Interviewer: The target is DndE, a DNA sulfur modification protein from Bacteroidota. The site is a mostly helical surface, and the binder is a 65-residue, three-helix minibinder.

Target sequence: MFNTIKTSKENKERVVQLTRKLNLGAENVIARIAFAYSLGNEHKVNLSEVHDSQGKEYTYKVLFGDYGDFYMAILCVHYNIHISDKDLARYVKMHIDDGLEMIEKEFKNFSGSGIDFLTQRIEGGLT

Starting binder: MKKKDEALELAGAEVFVKKGDEKYKKIAKKLVKMMKKPIKDILKDVYGSEKDLDKFEKKLDKKLK

Computed backbone of the complex, before any changes:
């Protein structure tokens, strides 16, 4: 498994602001949510469009806690790749960056708390 | 049509349990129940065996307590 990933420099600042605004947990929890949010609706990133990696560094364990095998398995199904794929960490980084950008854009137009936003996005998918 | 957002459901369930409010604990329980079968299928598909499916299911149930 990869050891660490880094966000873009711009997304280092975005995760700080979103952590404060959403009130859903520490920065690692926000990054985890961002990763998961980006993978929704079969959204795929283009590896050729990778942004810089001069931002915040996260270890695999800090990002995913006790459920890393599950998050990585979902990623593998998403791209139809093997768990040993050399680009696994790059996909993780890019989906974190993408998810932070998606959440920022959507939350600024949302009238409610961070927990209301998360609940609506999850429950909306259930109905 | 329902979306399949297992990653977001798991990440959300973790947040909801930690809030400590019964409203959010109820949502987390529902999400974990819904995720059990998809999780097993995904883990089997990617890892090619019954790699700790019972252990992972126990981890999910433990988060509800």

How should we read the comparisons?

Designer: Every structure and binding change here is a computational prediction, not an observation. Each variant is compared with the parent sequence, the best design so far. Mutated residues are the binder's, and the residues they touch are the target's.

Interviewer: Take glutamate in place of Lys2, which has no steady contact, and leucine in place of Glu14, which salt-bridges Arg32, hydrogen-bonds to Tyr71 and touches Tyr67. Would the variant bind any differently?

Designer: Yes, far more weakly, by prediction, with no reliable placement on the target. Losing Glu14's polar partnerships is the likelier cause, though the mutations aren't separated.

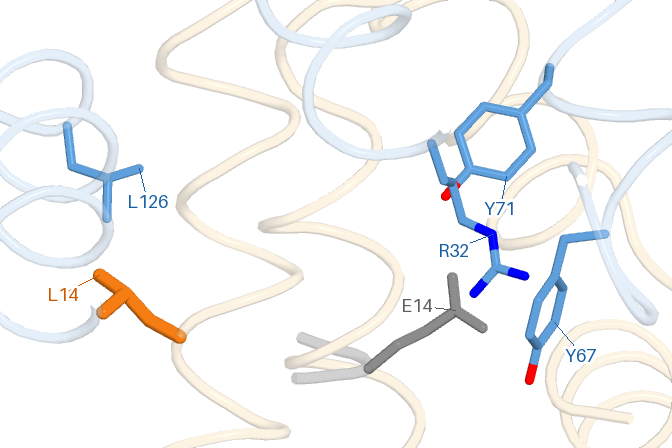
Leucine (orange) in place of Glu14 (gray), overlaid on the parent's pose, with target Arg32, Tyr67 and Tyr71 in blue. The close-ups each come from a single predicted structure, whose polar contacts are dashed; only those that persist from model to model count as bonds in the text.

Interviewer: Val46 touches Ala73 and Cys76, and Phe56 touches Tyr67 and Phe70. Does leucine in place of each make a stronger or weaker candidate?

Designer: Weaker, the model suggests. Leu46 keeps only Ala73, and Leu56 loses both aromatic partners, so leucine probably fits these surfaces less closely.

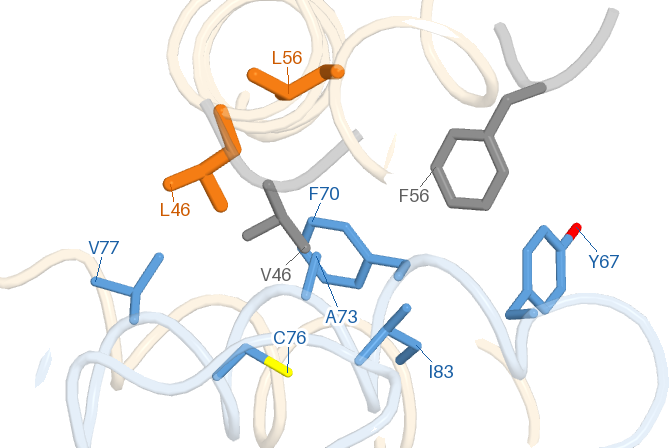
Leucine in place of Val46 and Phe56, near target Tyr67, Phe70, Ala73 and Cys76.

Interviewer: What happens to affinity with glutamine in place of Glu6, which grazes Ile74, and phenylalanine in place of Leu8, which meets Ala36, Tyr37 and Ile122?

Designer: Predicted affinity holds steady, so the parent sequence stays. Gln6 reaches Phe70, and Phe8 adds Leu118 and Arg121, but the added contact brings no evident benefit.

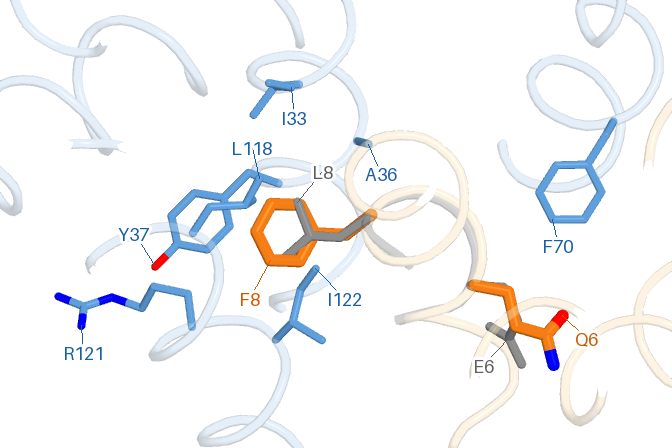
Phenylalanine in place of Leu8 and glutamine in place of Glu6, near target Tyr37, Phe70 and Ile122.

Interviewer: Consider alanine in place of Leu10, which touches Tyr67, Phe70 and Tyr71; serine in place of Tyr24, against Ile115; and threonine in place of Ile27, which grazes Thr119 and Glu123. Would binding differ?

Designer: Yes, it is predicted to be much weaker. Ala10 loses Tyr67 and Ser24 loses Ile115, so the smaller side chains likely bury less hydrophobic surface.

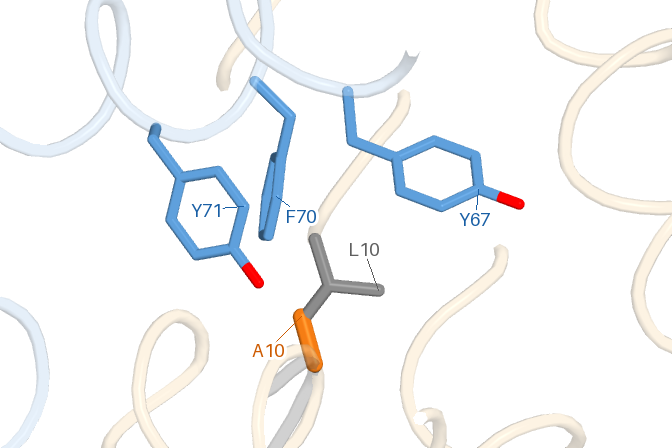
Alanine in place of Leu10, beside target Tyr67, Phe70 and Tyr71.

Interviewer: Stronger or weaker with glutamate in place of Gly12, which skims Leu118 and Ile122, and valine in place of Phe56, against Tyr67 and Phe70?

Designer: Far weaker, as modelled. Glu12 meets Leu118 and Ile122, while the binder's Phe16 loses Leu118 and Thr119, and Val56 keeps only Phe70. Pressing a charge against hydrophobic residues is probably costly.

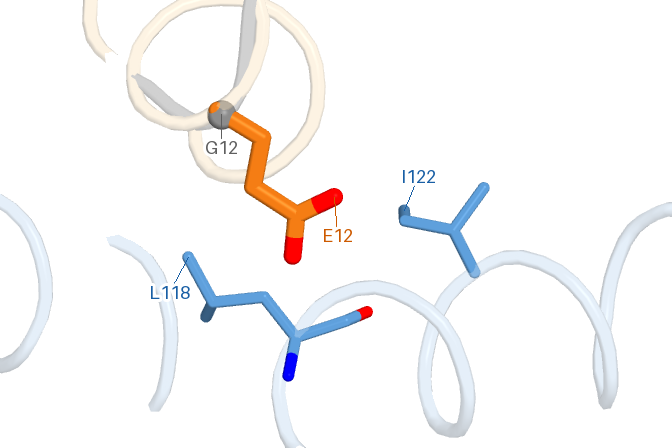
Glutamate in place of Gly12, beside target Leu118 and Ile122.

Interviewer: How does affinity respond to glutamine in place of Glu9, which brushes Ile122 and Leu126, and threonine in place of Ile39, against Phe70?

Designer: No meaningful change is predicted, and neither is kept. Threonine, branched like isoleucine, still meets Phe70, which may explain the tolerance.

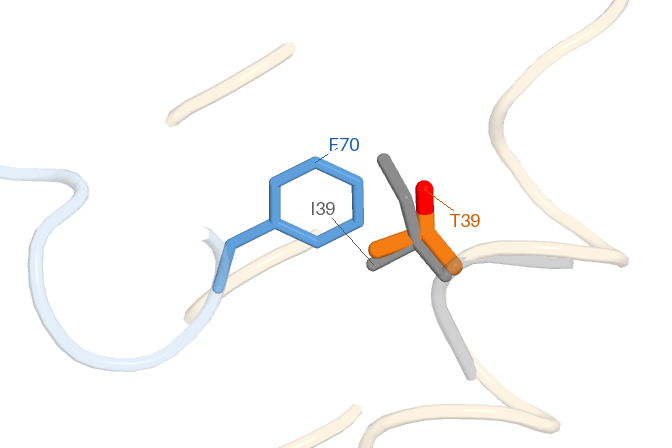
Threonine in place of Ile39, beside target Phe70.

Interviewer: Would alanine in place of that peripheral Glu9, with methionine in place of Leu43, which touches Phe70, bind any differently?

Designer: Yes, more strongly, according to the prediction, and both mutations enter the parent sequence. Ala9 has no steady contact, while Met43 spans Asp69 and Phe70, and the binder's Lys51 and Leu53 now touch Phe70. Flexible methionine may help them settle around that ring, though either mutation could be responsible.

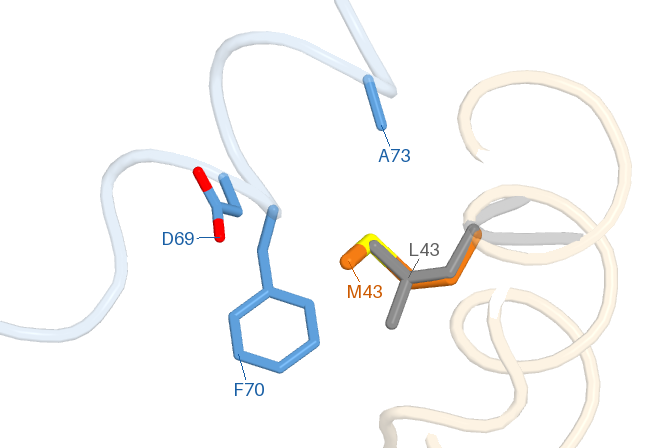
Methionine in place of Leu43, near target Asp69, Phe70 and Ala73.

Interviewer: Next is serine in place of Ala11, against Ile33 and Tyr71; leucine in place of Glu14, Arg32's partner; and glutamine in place of Tyr47, which hydrogen-bonds to Asp69's backbone and touches Ala73 and Ile83. Stronger or weaker?

Designer: Much weaker, by prediction, with no dependable binding arrangement. Both variants with Leu14 behave this way, which suggests the salt bridge matters without proving it.

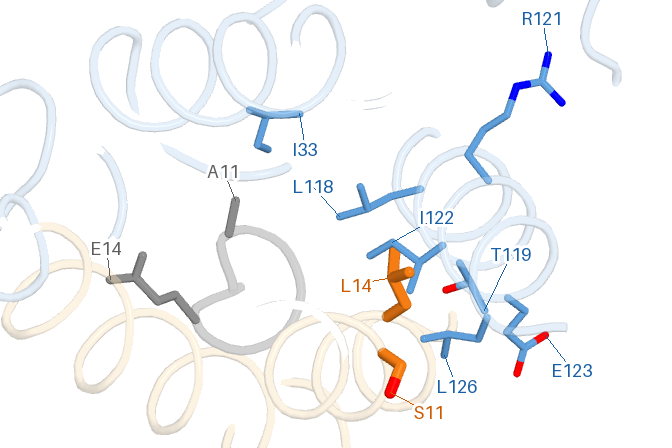
Leucine in place of Glu14 and serine in place of Ala11, overlaid on the parent's pose, with target Ile33, Leu118 and Ile122.

Interviewer: What happens to affinity with valine in place of Lys4, which grazes Leu39 and Gly40; lysine in place of Leu10, against Phe70 and Tyr71; and threonine in place of Tyr24, against Ile115?

Designer: Computed affinity drops sharply, and the binder's position becomes uncertain. A charge facing those aromatic rings is one plausible cause.

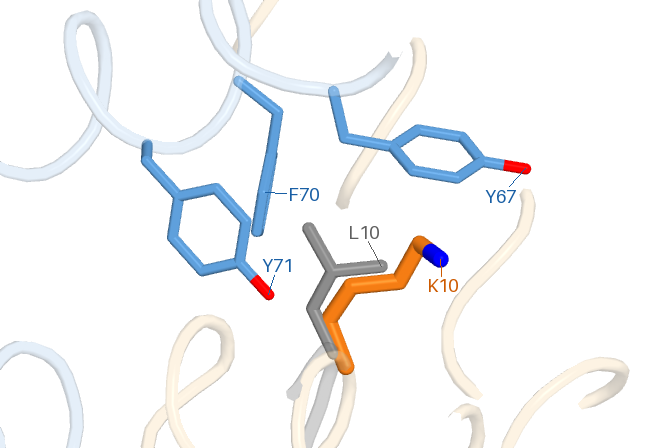
Lysine in place of Leu10, with target Tyr67, Phe70 and Tyr71.

Interviewer: Would binding change with histidine in place of Asp5 and tyrosine in place of Asp52, which just reach Gly125 and Phe70, respectively?

Designer: Yes, it is expected to weaken. His5 hydrogen-bonds to Ile122's backbone and Tyr52 meets Asp69, but the target's Tyr71 loses its packing with binder Ala11 and its hydrogen bond to Glu14. Those central losses may outweigh the gains.

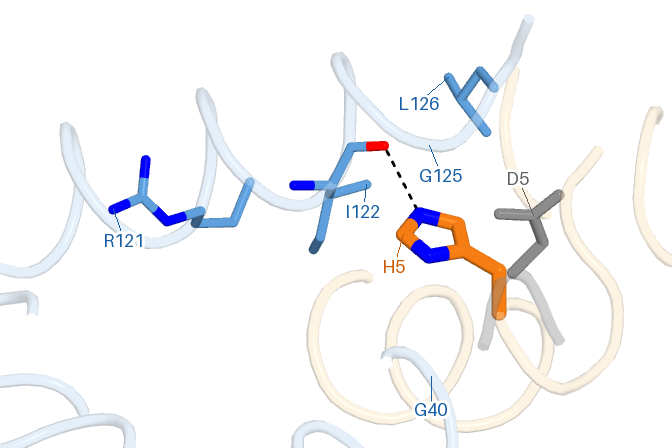
Histidine in place of Asp5, near target Ile122 and Gly125.

Interviewer: Take isoleucine in place of both Ala11, nestled against Ile33 and Tyr71, and Asp52, at Phe70's edge. Is that a stronger or weaker candidate?

Designer: Weaker, in the model. Ile11 touches Arg32 and Ile33 but loses Tyr71, and Ile52 only brushes Asp69. Position 11 may have little room for branching.

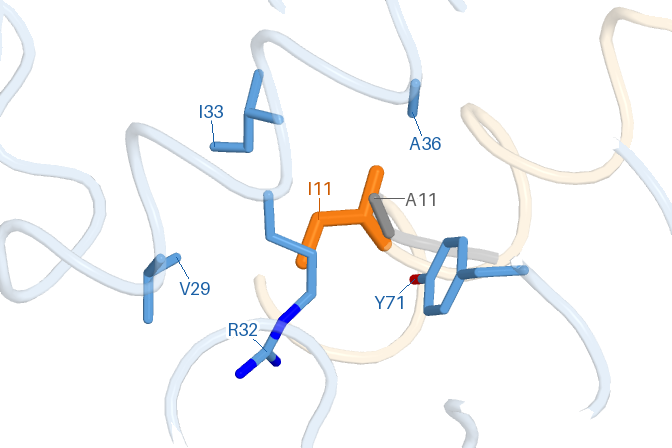
Isoleucine in place of Ala11, near target Arg32, Ile33 and Tyr71.

Interviewer: Where does affinity go with aspartate in place of Leu10, against Phe70 and Tyr71; isoleucine in place of Leu31, against Ile122 and Leu126; and proline in place of Leu53, against Phe70?

Designer: Steeply down, by prediction. The binder shifts, Ile31 loses Leu126, and Pro53 loses Phe70. Asp10 hydrogen-bonds to Tyr71, but that probably cannot repay shielding a charge from water.

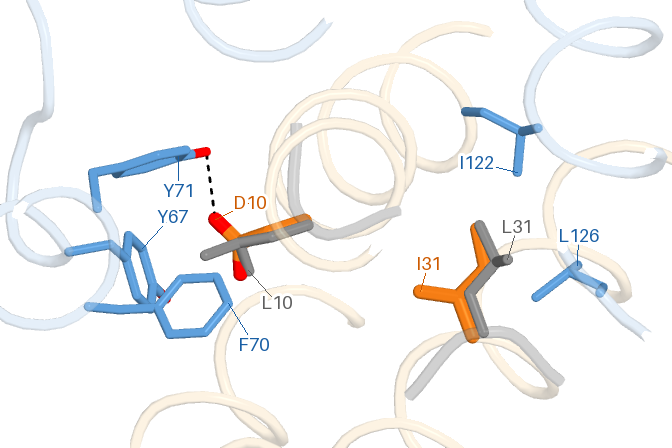
Aspartate in place of Leu10 and isoleucine in place of Leu31, near target Phe70, Tyr71, Ile122 and Leu126.

Interviewer: Would aspartate in place of Gly12, near Leu118 and Ile122, and glutamate in place of Val46, against Ala73 and Cys76, alter binding?

Designer: Yes, modelled binding is far weaker, and no convincing complex emerges. Both mutations put acids where the parent faces nonpolar surface, a likely mismatch.

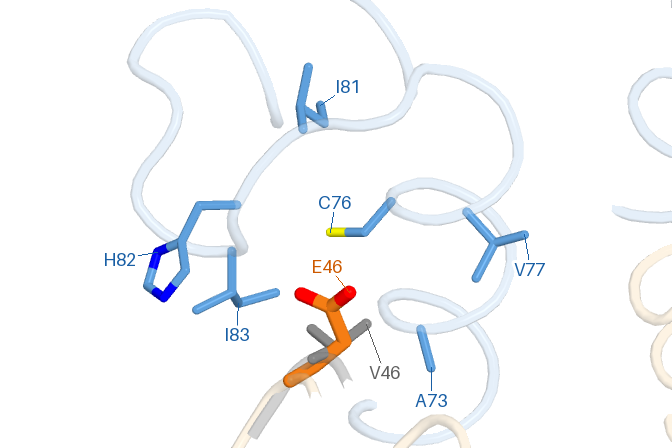
Glutamate in place of Val46, with target Ala73, Cys76 and Ile83.

Interviewer: Stronger or weaker with phenylalanine in place of Leu8, against Ala36, Tyr37 and Ile122, and glycine in place of Ile39, against Phe70 and Ile74?

Designer: Weaker, the prediction says. Phe8 again adds Leu118 and Arg121, while Gly39 hardly reaches Phe70. Since Phe8 also appears in a neutral variant, losing the side chain at 39 is the likelier cause.

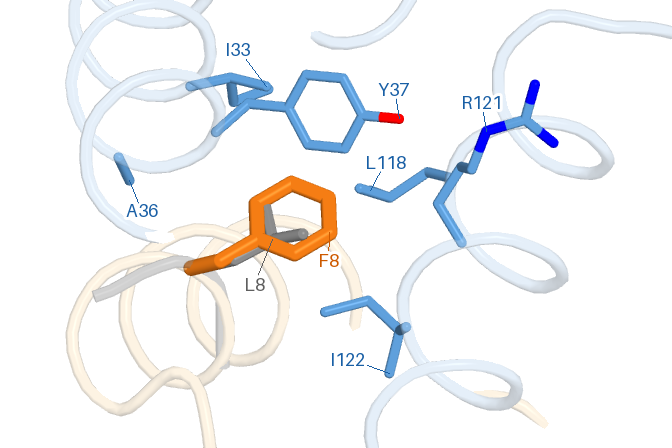
Phenylalanine in place of Leu8, near target Tyr37, Leu118, Arg121 and Ile122.

Interviewer: Consider serine in place of Lys3, which has no steady contact; asparagine in place of Ile42, against Ala73, Ile74 and Val77; and isoleucine in place of Asp52, which brushes Phe70. What does that do to affinity?

Designer: It lowers predicted affinity greatly. Ile52 rests on Phe70, but neither Ser3 nor Asn42 holds a contact. Polar asparagine seems a poor match for the hydrophobic patch Ile42 covers.

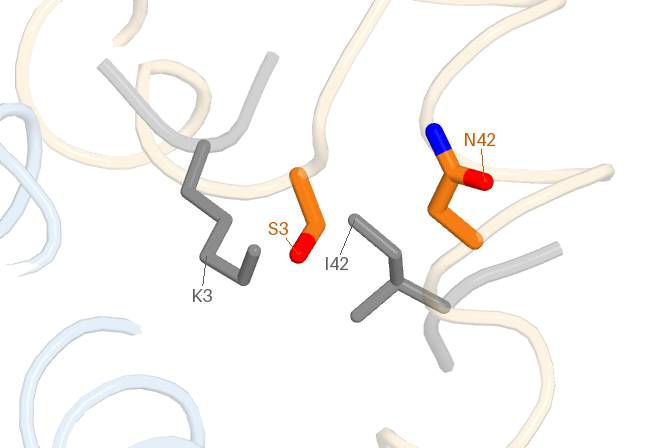
Asparagine in place of Ile42 and serine in place of Lys3, with the parent overlaid on the new pose and no target residue close enough to draw.

Interviewer: Would binding differ with methionine in place of Gly12, near Leu118 and Ile122; tyrosine in place of Val15, against Leu24, Ile33 and Leu118; and isoleucine in place of Lys51, which salt-bridges Asp69 and touches Phe70?

Designer: Yes, it is computed to be weaker. Met12 meets Ile33, Leu118 and Ile122, and Tyr15 meets Leu24 and Ile115, but the binder's Ala11 loses its packing and the salt bridge disappears. Crowding and lost charge pairing could both contribute.

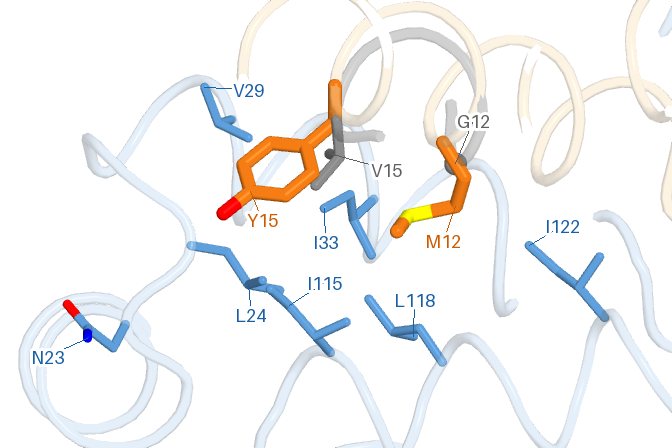
Tyrosine in place of Val15 and methionine in place of Gly12, near target Leu24, Ile33 and Leu118.

Interviewer: Now alanine in place of Leu10, against Phe70 and Tyr71; proline in place of Val15, against Leu24, Ile33 and Leu118; and serine in place of Met43, against Asp69 and Phe70. Stronger or weaker?

Designer: Far weaker, as predicted, with no trustworthy placement. Proline probably disrupts the first helix, while the other mutations remove hydrophobic bulk.

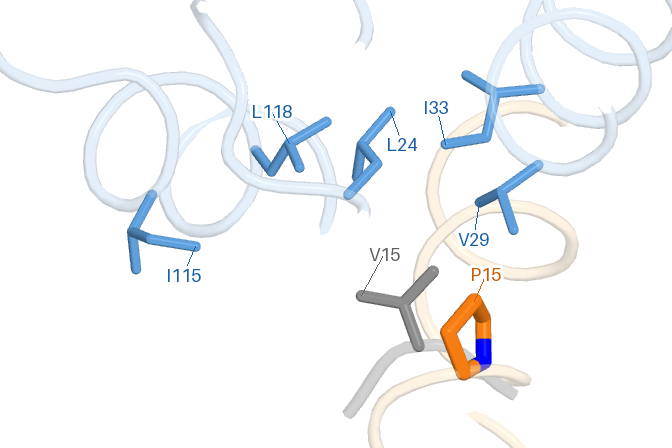
Proline in place of Val15, with target Leu24, Ile33 and Leu118.

Interviewer: What happens to affinity with glutamate in place of Asp5, which skims Gly125, and leucine in place of Tyr47, which touches Asp69, Ala73 and Ile83?

Designer: Predicted affinity falls. Glu5 still only skims Gly125, while Leu47 loses Ala73 and the hydrogen bond to Asp69's backbone. Tyrosine's reach and hydroxyl appear useful here.

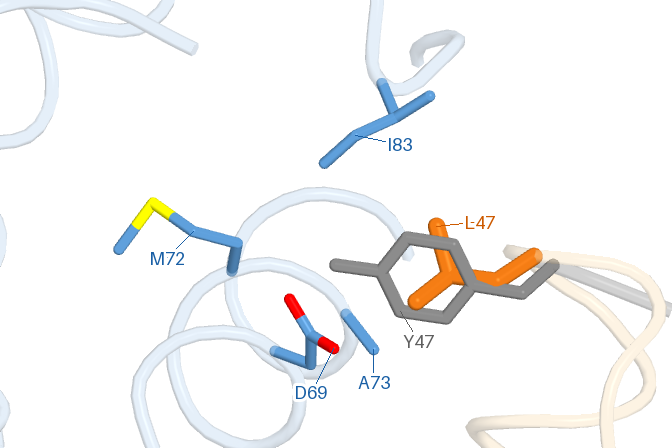
Leucine in place of Tyr47, near target Asp69, Ala73 and Ile83.

Interviewer: Take glutamate in place of Lys4, which grazes Leu39 and Gly40; phenylalanine in place of Asp5, which skims Gly125; and leucine in place of Glu6, against Ile74. Would this bind any differently?

Designer: Yes, more strongly, by prediction, so all three are kept. Glu4 hydrogen-bonds to His78 and touches Glu42, Phe5 covers Ile122, Gly125 and Leu126, and Leu6 retains Ile74. Together they seem to extend the interface along the first helix, though no single mutation can be credited.

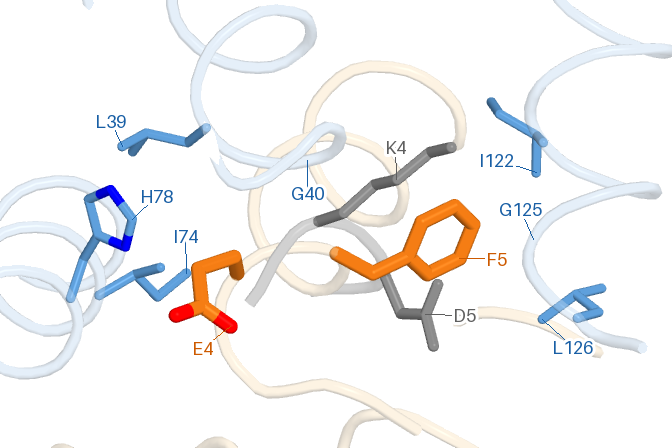
Glutamate in place of Lys4 and phenylalanine in place of Asp5, near target His78, Ile122, Gly125 and Leu126.

Interviewer: Which design is best overall?

Designer: That one, which carries Glu4, Phe5, Leu6, Ala9 and Met43. It is predicted to bind far better than the starting design, with a confidently modelled interface.

Final binder: MKKEFLALALAGAEVFVKKGDEKYKKIAKKLVKMMKKPIKDIMKDVYGSEKDLDKFEKKLDKKLK

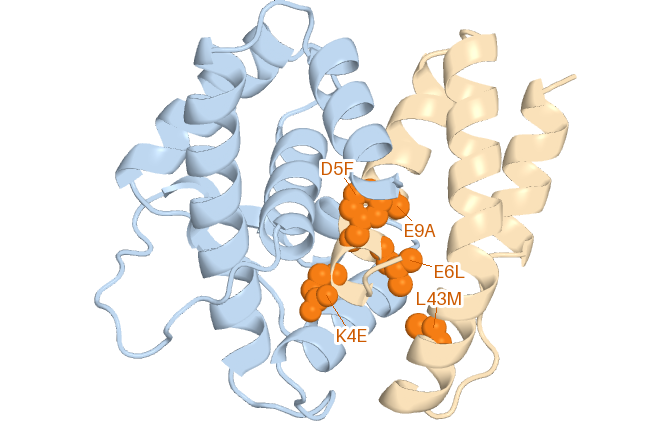
The final complex, with the target pale blue, the binder pale orange and side chains that differ from the start as orange spheres.

Interviewer: So what does this target want from a binder?

Designer: The predictions favor broad hydrophobic coverage with a few polar anchors, although the mutations come in groups, so each position's preference is an inference. On the binder's first helix, Leu10 covers the target's Phe70 and Tyr71, while Phe5, Leu8, Val15 and Phe16 cover the surface around Ile33, Leu118 and Ile122. Small residues suit binder positions 11 and 12. On the second helix, nonpolar Ile39, Ile42, Met43 and Val46 follow the target from Phe70 to Val77, with threonine tolerated at 39.

The favored polar pairings are binder Glu14 with Arg32 and Tyr71, binder Tyr47 and Lys51 with Asp69, and binder Glu4 with His78. The predictions disfavor charges at binder positions 10, 12 and 46, extra bulk at 11, 12 and 15, proline within the first helix, and small or polar replacements for Leu10 and Ile42. They favor new contacts at the rim when the central ones stay intact.